Student: The target is a DUF7831 domain-containing protein: MITFQKFITRSDLRANPDKVYVFGDNVQRSGLGGQAKEMRGEPNAIGVVTKWAPSLAPRAFFDDTAACKMLVERDLLKVQQALDHGKTVVVPTDGIGTGLARLHIVAPNLDRFIKDWFKGRASTKTEITWRRSA

The starting design is a 63-residue minibinder: NNEDILAKIENKAKSKYSKKDLKKLAKSLVFVSKKTLKDFAKGFLRVYGGDDPDDDVDDIFAS

Predicted structure:
């Protein structure tokens, strides 16, 4: 089951070891920028790469090549495996790659692919928790 | 073949990058098209390569 959560903290991950939390990562799998600040290093966190390195240099950003899509897909397979094992997967409500990775700007087709990937799996049987008016 | 090309890409890497992570990533790239492999080499070596990553890519894919 996929759920969405707006403010994810390291305490949330530690309080919910049976849930899997997803964050935007880089190919080096290092740094504490963005979503990784609260999630990197925790056993129940899955990083999905959205940039080459933890840098704001232009060359560190992904683009709309098949290579970048395949790197994303490799990590999404880890998320799919968690779903197949009946885990609750928690995704930031803003999605991944939307912050420091700037996928909407540098890789709009990849950005749409990632959003559709999570939306398609969330809409099958799951409640979207952030959509509740309370 | 793609395995030989991936070994050449690894040999051009200059900055800090986990060799185990690259080896795992290379397994995912063994069966992709040459175009995809070239696009990967460009992106990877621009970040982790040496002074002239575009020349290194051209050298690796020359023929």

How does it sit?

Tutor: The structures are predictions, and every verdict on binding is computed from their interfaces rather than measured. On binder helix 2, L25 rests against target L71 and R74, while L29 and the loop residue V32 meet target M70. On helix 3, T36 and D39 cover target T65 to A67, and F40, F44 and V47 gather around target W52. Binder R46 and V47 touch target R59, and Y48 hydrogen-bonds to the backbone of target Q28 and W52.

Student: What does D52K, in a binder loop, do?

Tutor: Computed binding goes up sharply, and this mutant becomes the baseline. Neither side chain holds a steady target contact, but binder K16 gains a backbone hydrogen bond to target Q28, Y17 settles against that glutamine, and Y48 packs against target W52. Reversing a charge in this aspartate-rich stretch may help indirectly.

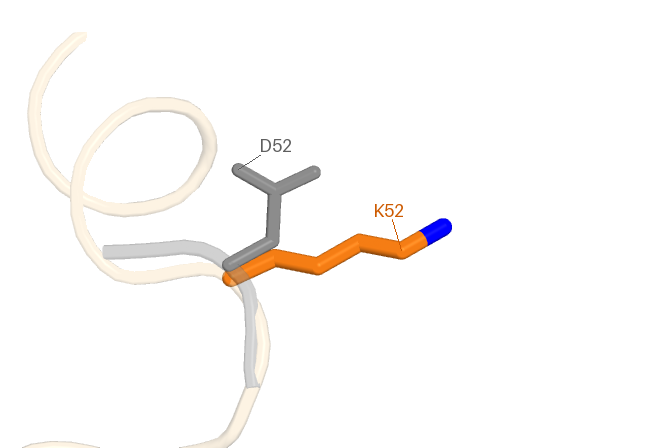
Binder swap D52K, old side chain gray and new orange, with no target residue (blue in close-ups) near enough to draw. Throughout, dashed lines are the polar contacts of just the one model drawn; some don't hold up in repeat predictions, and the text doesn't count them.

Student: What about L29F, D39L and F44A together?

Tutor: They are expected to reduce affinity greatly. The original helix residues touch target M70, T65 and W52, respectively, and the mutant has no reliable placement. Losing the ring beside W52 may matter, but the swaps aren't separated here.

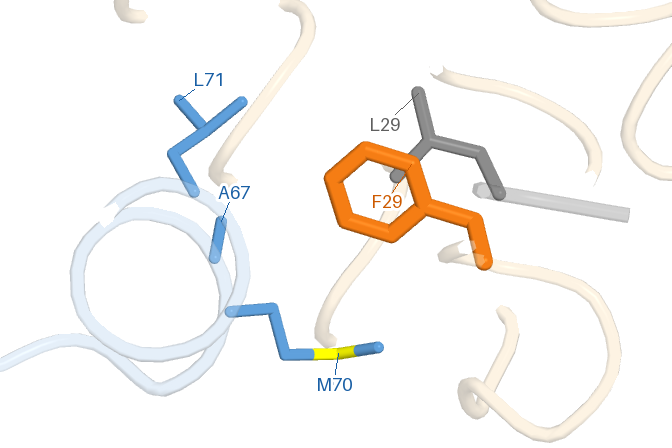
Binder swap L29F with target A67, M70 and L71.

Student: And R46K, on helix 3?

Tutor: It is computed to be very unfavorable. Lysine keeps the positive charge, along with the packing and backbone hydrogen bond to target R59, so the contacts don't explain the drop.

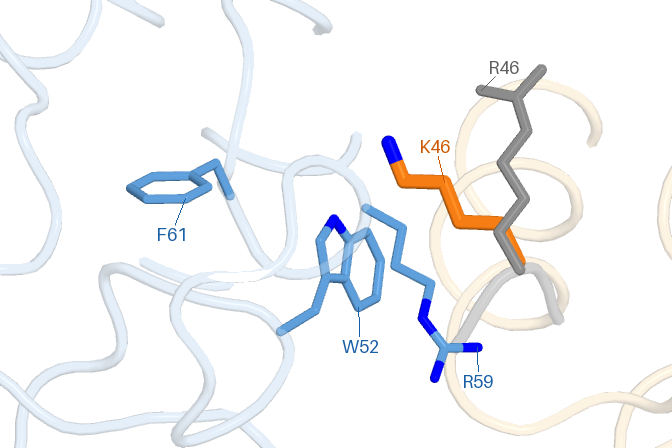
Binder swap R46K with target W52, R59 and F61.

Student: How do Y17Q, K24Q and F40Y fare?

Tutor: That mutant is far less likely to bind, by the model. In the baseline, Y17 on helix 2 lies against target V27 and Q28, K24 grazes target R74, and F40 meets target W52. The new pose is uncertain. Removing one ring or adding a hydroxyl to another could each disturb packing.

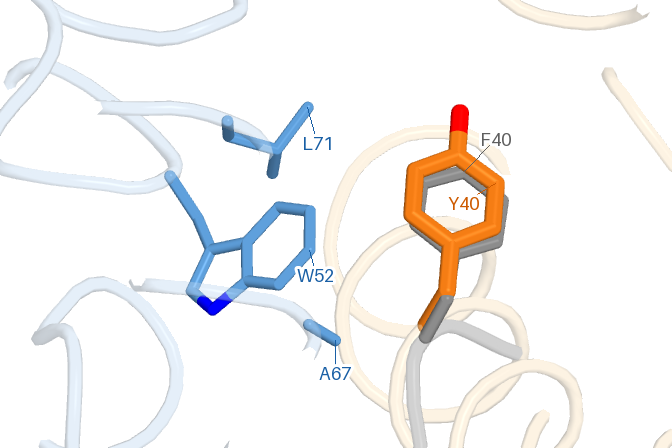
Binder swap F40Y with target W52, A67 and L71.

Student: What does F44V do alone?

Tutor: Computed binding goes down steeply. Phenylalanine on helix 3 offers target W52 a broad aromatic surface, whereas valine yields no dependable pose. It is probably too short to replace that contact.

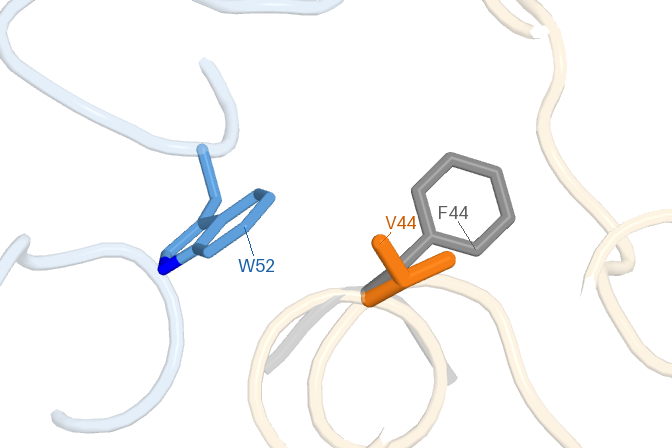
Binder swap F44V with target W52.

Student: And S28I with D39S?

Tutor: The pair is computed to be strongly unfavorable. On helix 2, I28 packs against target M70 and R74, which serine only brushed, and S39 trades packing for a hydrogen bond to target T65. However, binder T36 loses target A67, and Y48 loses its packing against target W52. The local gains may cost a better fit elsewhere.

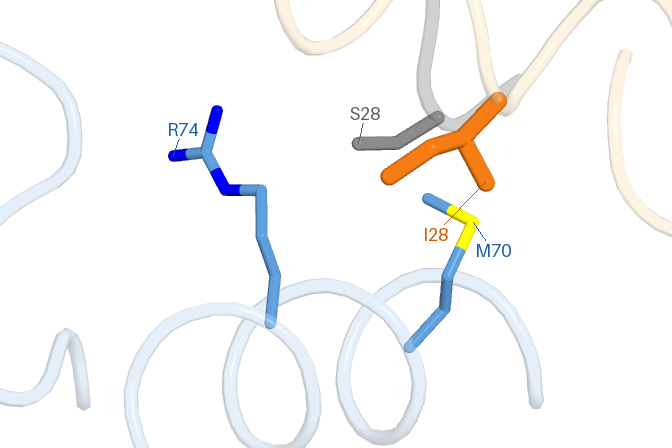
Binder swap S28I with target M70 and R74.

Student: What happens with F44K?

Tutor: A large reduction in affinity is expected. The model cannot place this binder with confidence, and a flexible, charged chain seems a poor substitute for the ring against target W52.

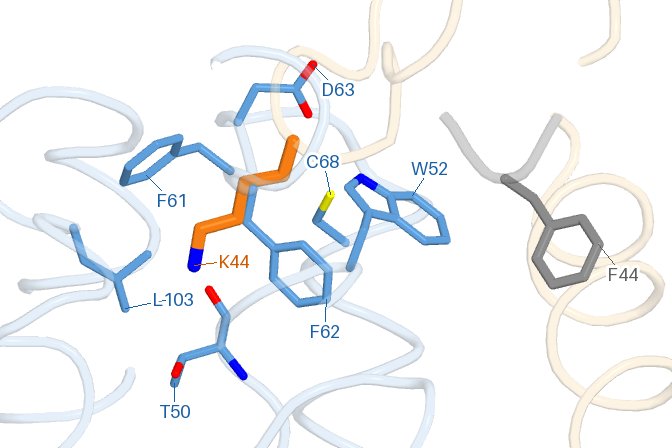
Binder swap F44K, overlaid on the baseline pose, with target residues including W52, F61 and F62.

Student: And F44I?

Tutor: Computed binding again falls a long way, with no settled pose. Isoleucine is hydrophobic but branched, which suggests that target W52 needs the reach or flat shape of phenylalanine as well as its greasiness.

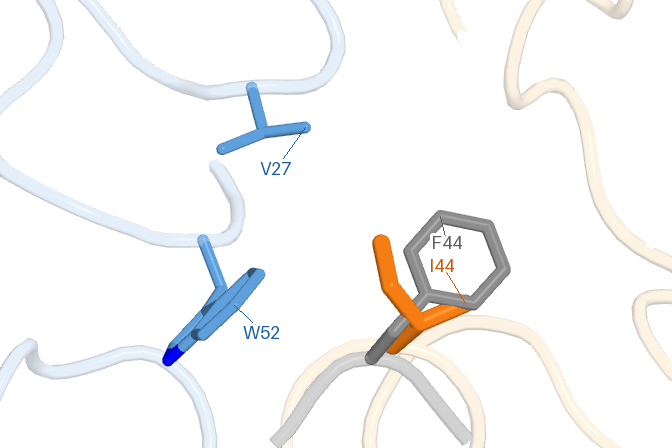
Binder swap F44I with target V27 and W52.

Student: What about L25F, L29R and V47S?

Tutor: By the model, binding becomes much less likely. The old side chains supply nonpolar contacts from both helices, to target L71, R74, M70, W52 and R59. No trustworthy arrangement emerges for the mutant. Adding charge and polarity to that face may be costly, though no single swap can be blamed.

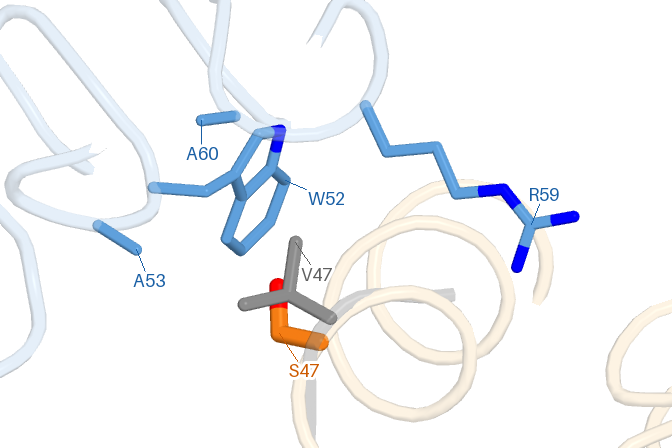
Binder swap V47S, overlaid on the baseline pose, with target W52, A53, R59 and A60.

Student: How about K16Y and L25V, both on helix 2?

Tutor: They are expected to reduce affinity substantially. Y16 packs against target Q28 in place of a backbone hydrogen bond, and the shorter V25 keeps target L71 but no longer reaches R74. Binder Y17 and Y48 also lose packing against target V27 and W52, respectively, so the interface appears looser.

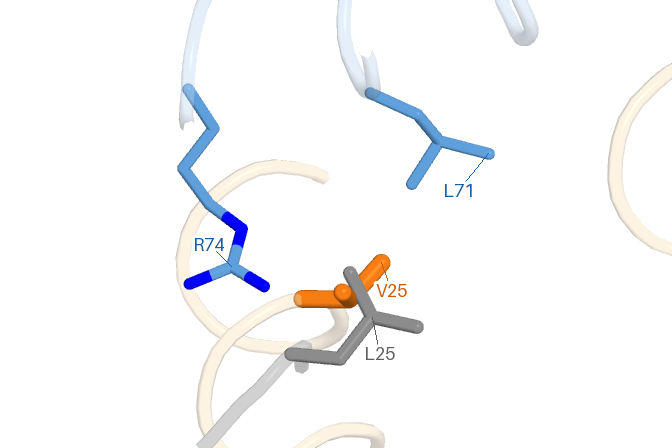
Binder swap L25V with target L71 and R74.

Student: What does G43V do on helix 3?

Tutor: It is computed to be highly unfavorable. Glycine just grazes target W52, and with valine the binder's position becomes uncertain. Having no side chain here probably lets the helix approach the tryptophan closely.

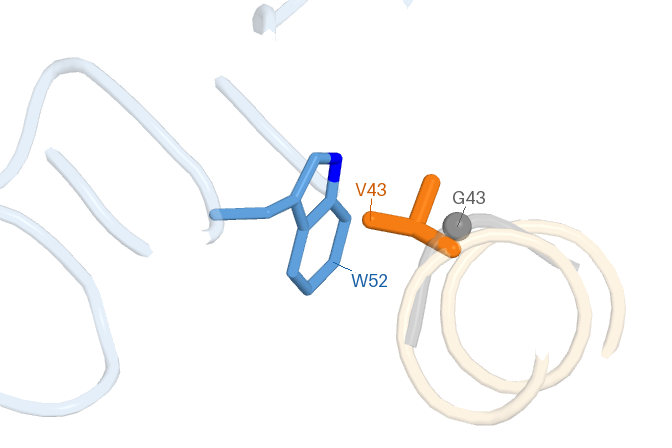
Binder swap G43V, overlaid on the baseline pose, with target W52.

Student: And K16T with L29Y?

Tutor: Computed binding goes up, and both swaps join the baseline. T16 gives up the backbone hydrogen bond and only skims target Q28. Where leucine met just target M70, Y29 also covers A67 and L71 and hydrogen-bonds to the A67 backbone. That wider contact is a plausible cause, although neither swap is tested alone.

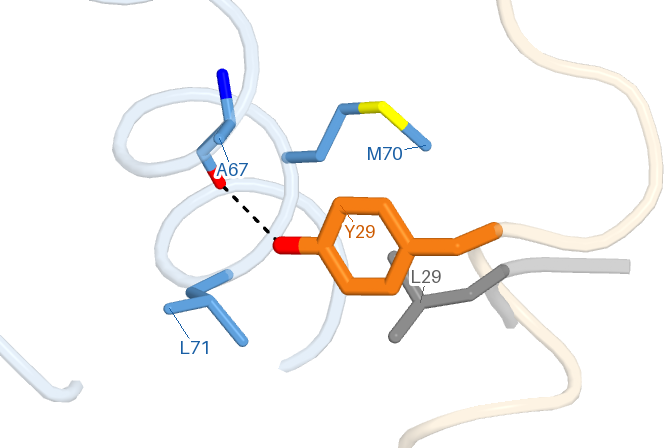
Binder swap L29Y with target A67, M70 and L71.

Student: What about Y17K, S28D and Y29L?

Tutor: Together they are expected to enhance affinity, and this mutant is now the baseline. K17 retains only a light touch on target Q28, and the restored L29 meets only target M70. D28, though, packs against target R74 and forms a salt bridge with it, which may offset those losses. Binder K24 gains a backbone hydrogen bond to that arginine, F40 reaches target L71, and V47 reaches target A53. Meanwhile, V32 eases off target M70, and Y48 loses its hydrogen bond to target W52.

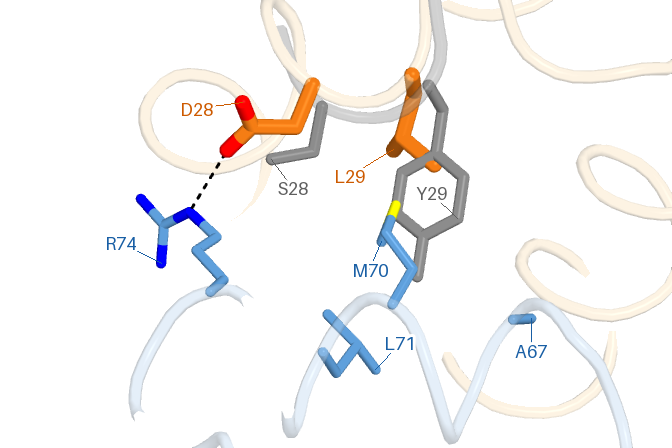
Binder swaps Y29L and S28D with target A67, M70, L71 and R74.

Student: How does R46W fare?

Tutor: The mutant is less likely to bind, by the model. Tryptophan spreads over target A57, R59 and A60 but drops the backbone hydrogen bond. Binder K42 and D54 pick up polar contacts with target R59, V47 shifts from target A53 and R59 to Q28, and F44 loses target W52. The bulky ring may pull helix 3 out of position.

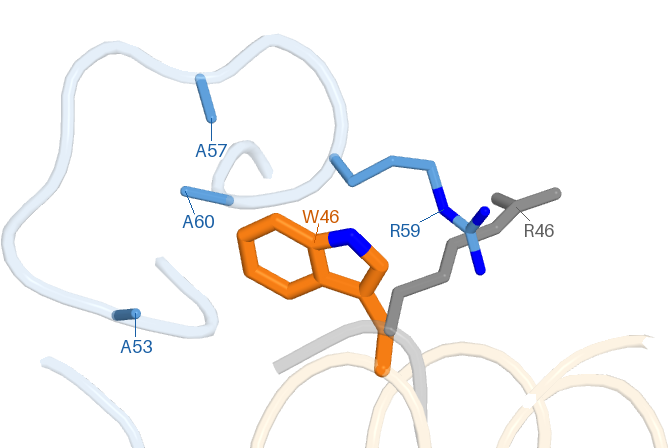
Binder swap R46W with target A53, A57, R59 and A60.

Student: And E10L, L25F and V30K?

Tutor: Computed binding goes down. Binder positions 10, on helix 1, and 30, on helix 2, make no lasting target contact before or after. F25 keeps target L71 and R74 and adds V27, so the contacts leave the decline unexplained.

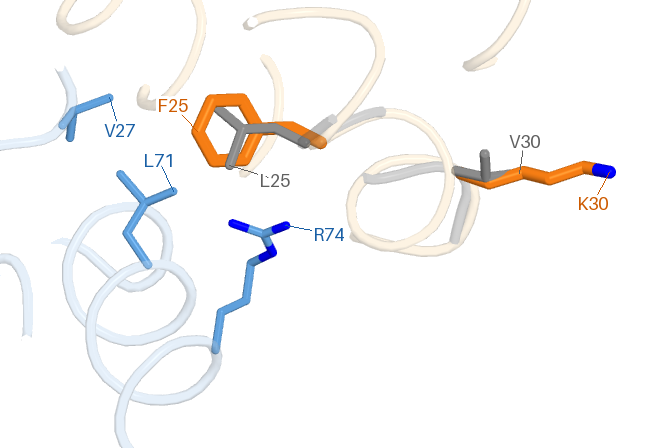
Binder swaps L25F and V30K with target V27, L71 and R74.

Student: What about L25F, G43I and R46E?

Tutor: The combination is computed to be severely unfavorable. Baseline contacts with target L71, R74, W52 and R59 give way to an unresolved pose. Crowding at binder position 43 would fit the G43V result, but the other swaps may contribute.

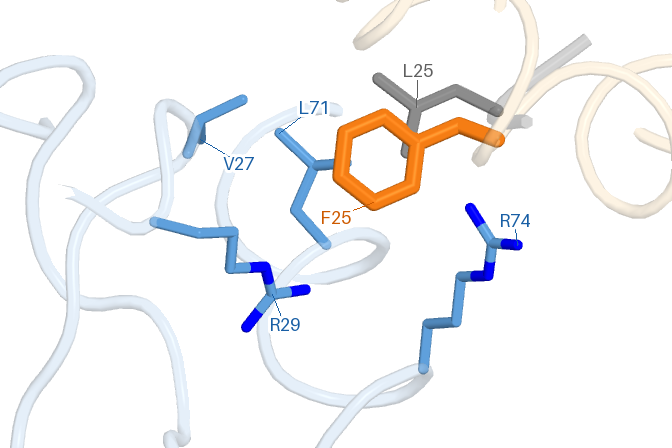
Binder swap L25F with target V27, R29, L71 and R74.

Student: And V32Q, in the loop between helices 2 and 3?

Tutor: Expected affinity drops sharply. Valine only brushes target M70, yet glutamine leaves no convincing placement. So light a contact hardly explains this, though valine may help hold the binder's turn in shape.

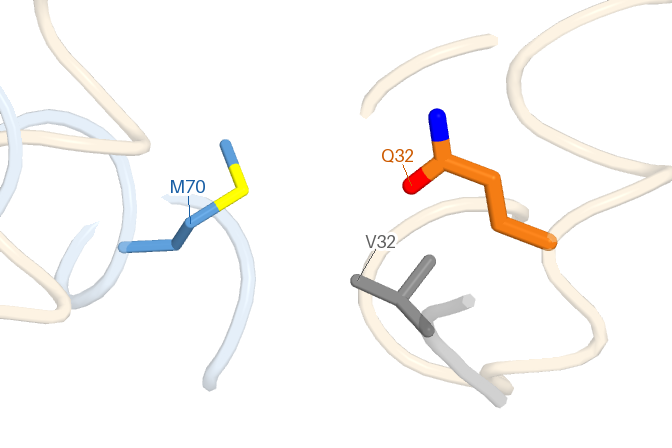
Binder swap V32Q, overlaid on the baseline pose, with target M70.

Student: Which design comes out best overall?

Tutor: The one carrying K16T, Y17K, S28D and D52K, which the model rates far more likely to bind than the start and places with confidence: NNEDILAKIENKAKSTKSKKDLKKLAKDLVFVSKKTLKDFAKGFLRVYGGDKPDDDVDDIFAS

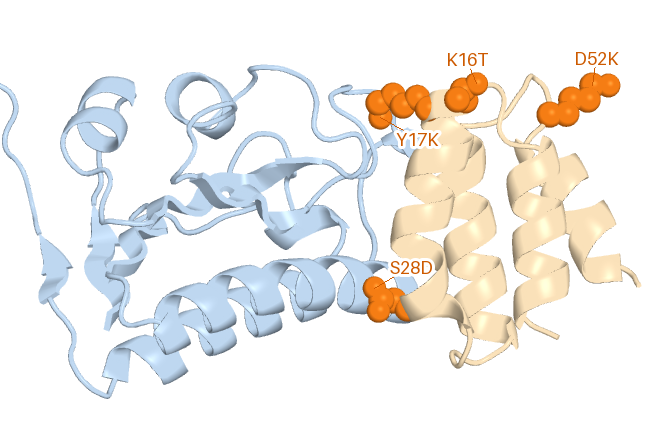
The final complex, target pale blue and binder pale orange, with side chains that differ from the start as orange spheres.

Student: So what does this target want from a binder?

Tutor: The predictions favor a hydrophobic cluster of F40, F44 and V47 around target W52, with the clearest evidence for a ring at 44 and tiny glycine at 43. They favor arginine at 46 beside target R59, leucine at 25 against target L71 and R74, and leucine or tyrosine at 29 against target M70. Aspartate at 28 suits target R74, though it arrives with other swaps. Binder T36, D39 and Y48 complete the interface, and lysine is preferred to aspartate at binder position 52. The predictions argue against aliphatic or charged replacements for F44, bulk at 43, lysine or tryptophan at 46, and glutamine at 32.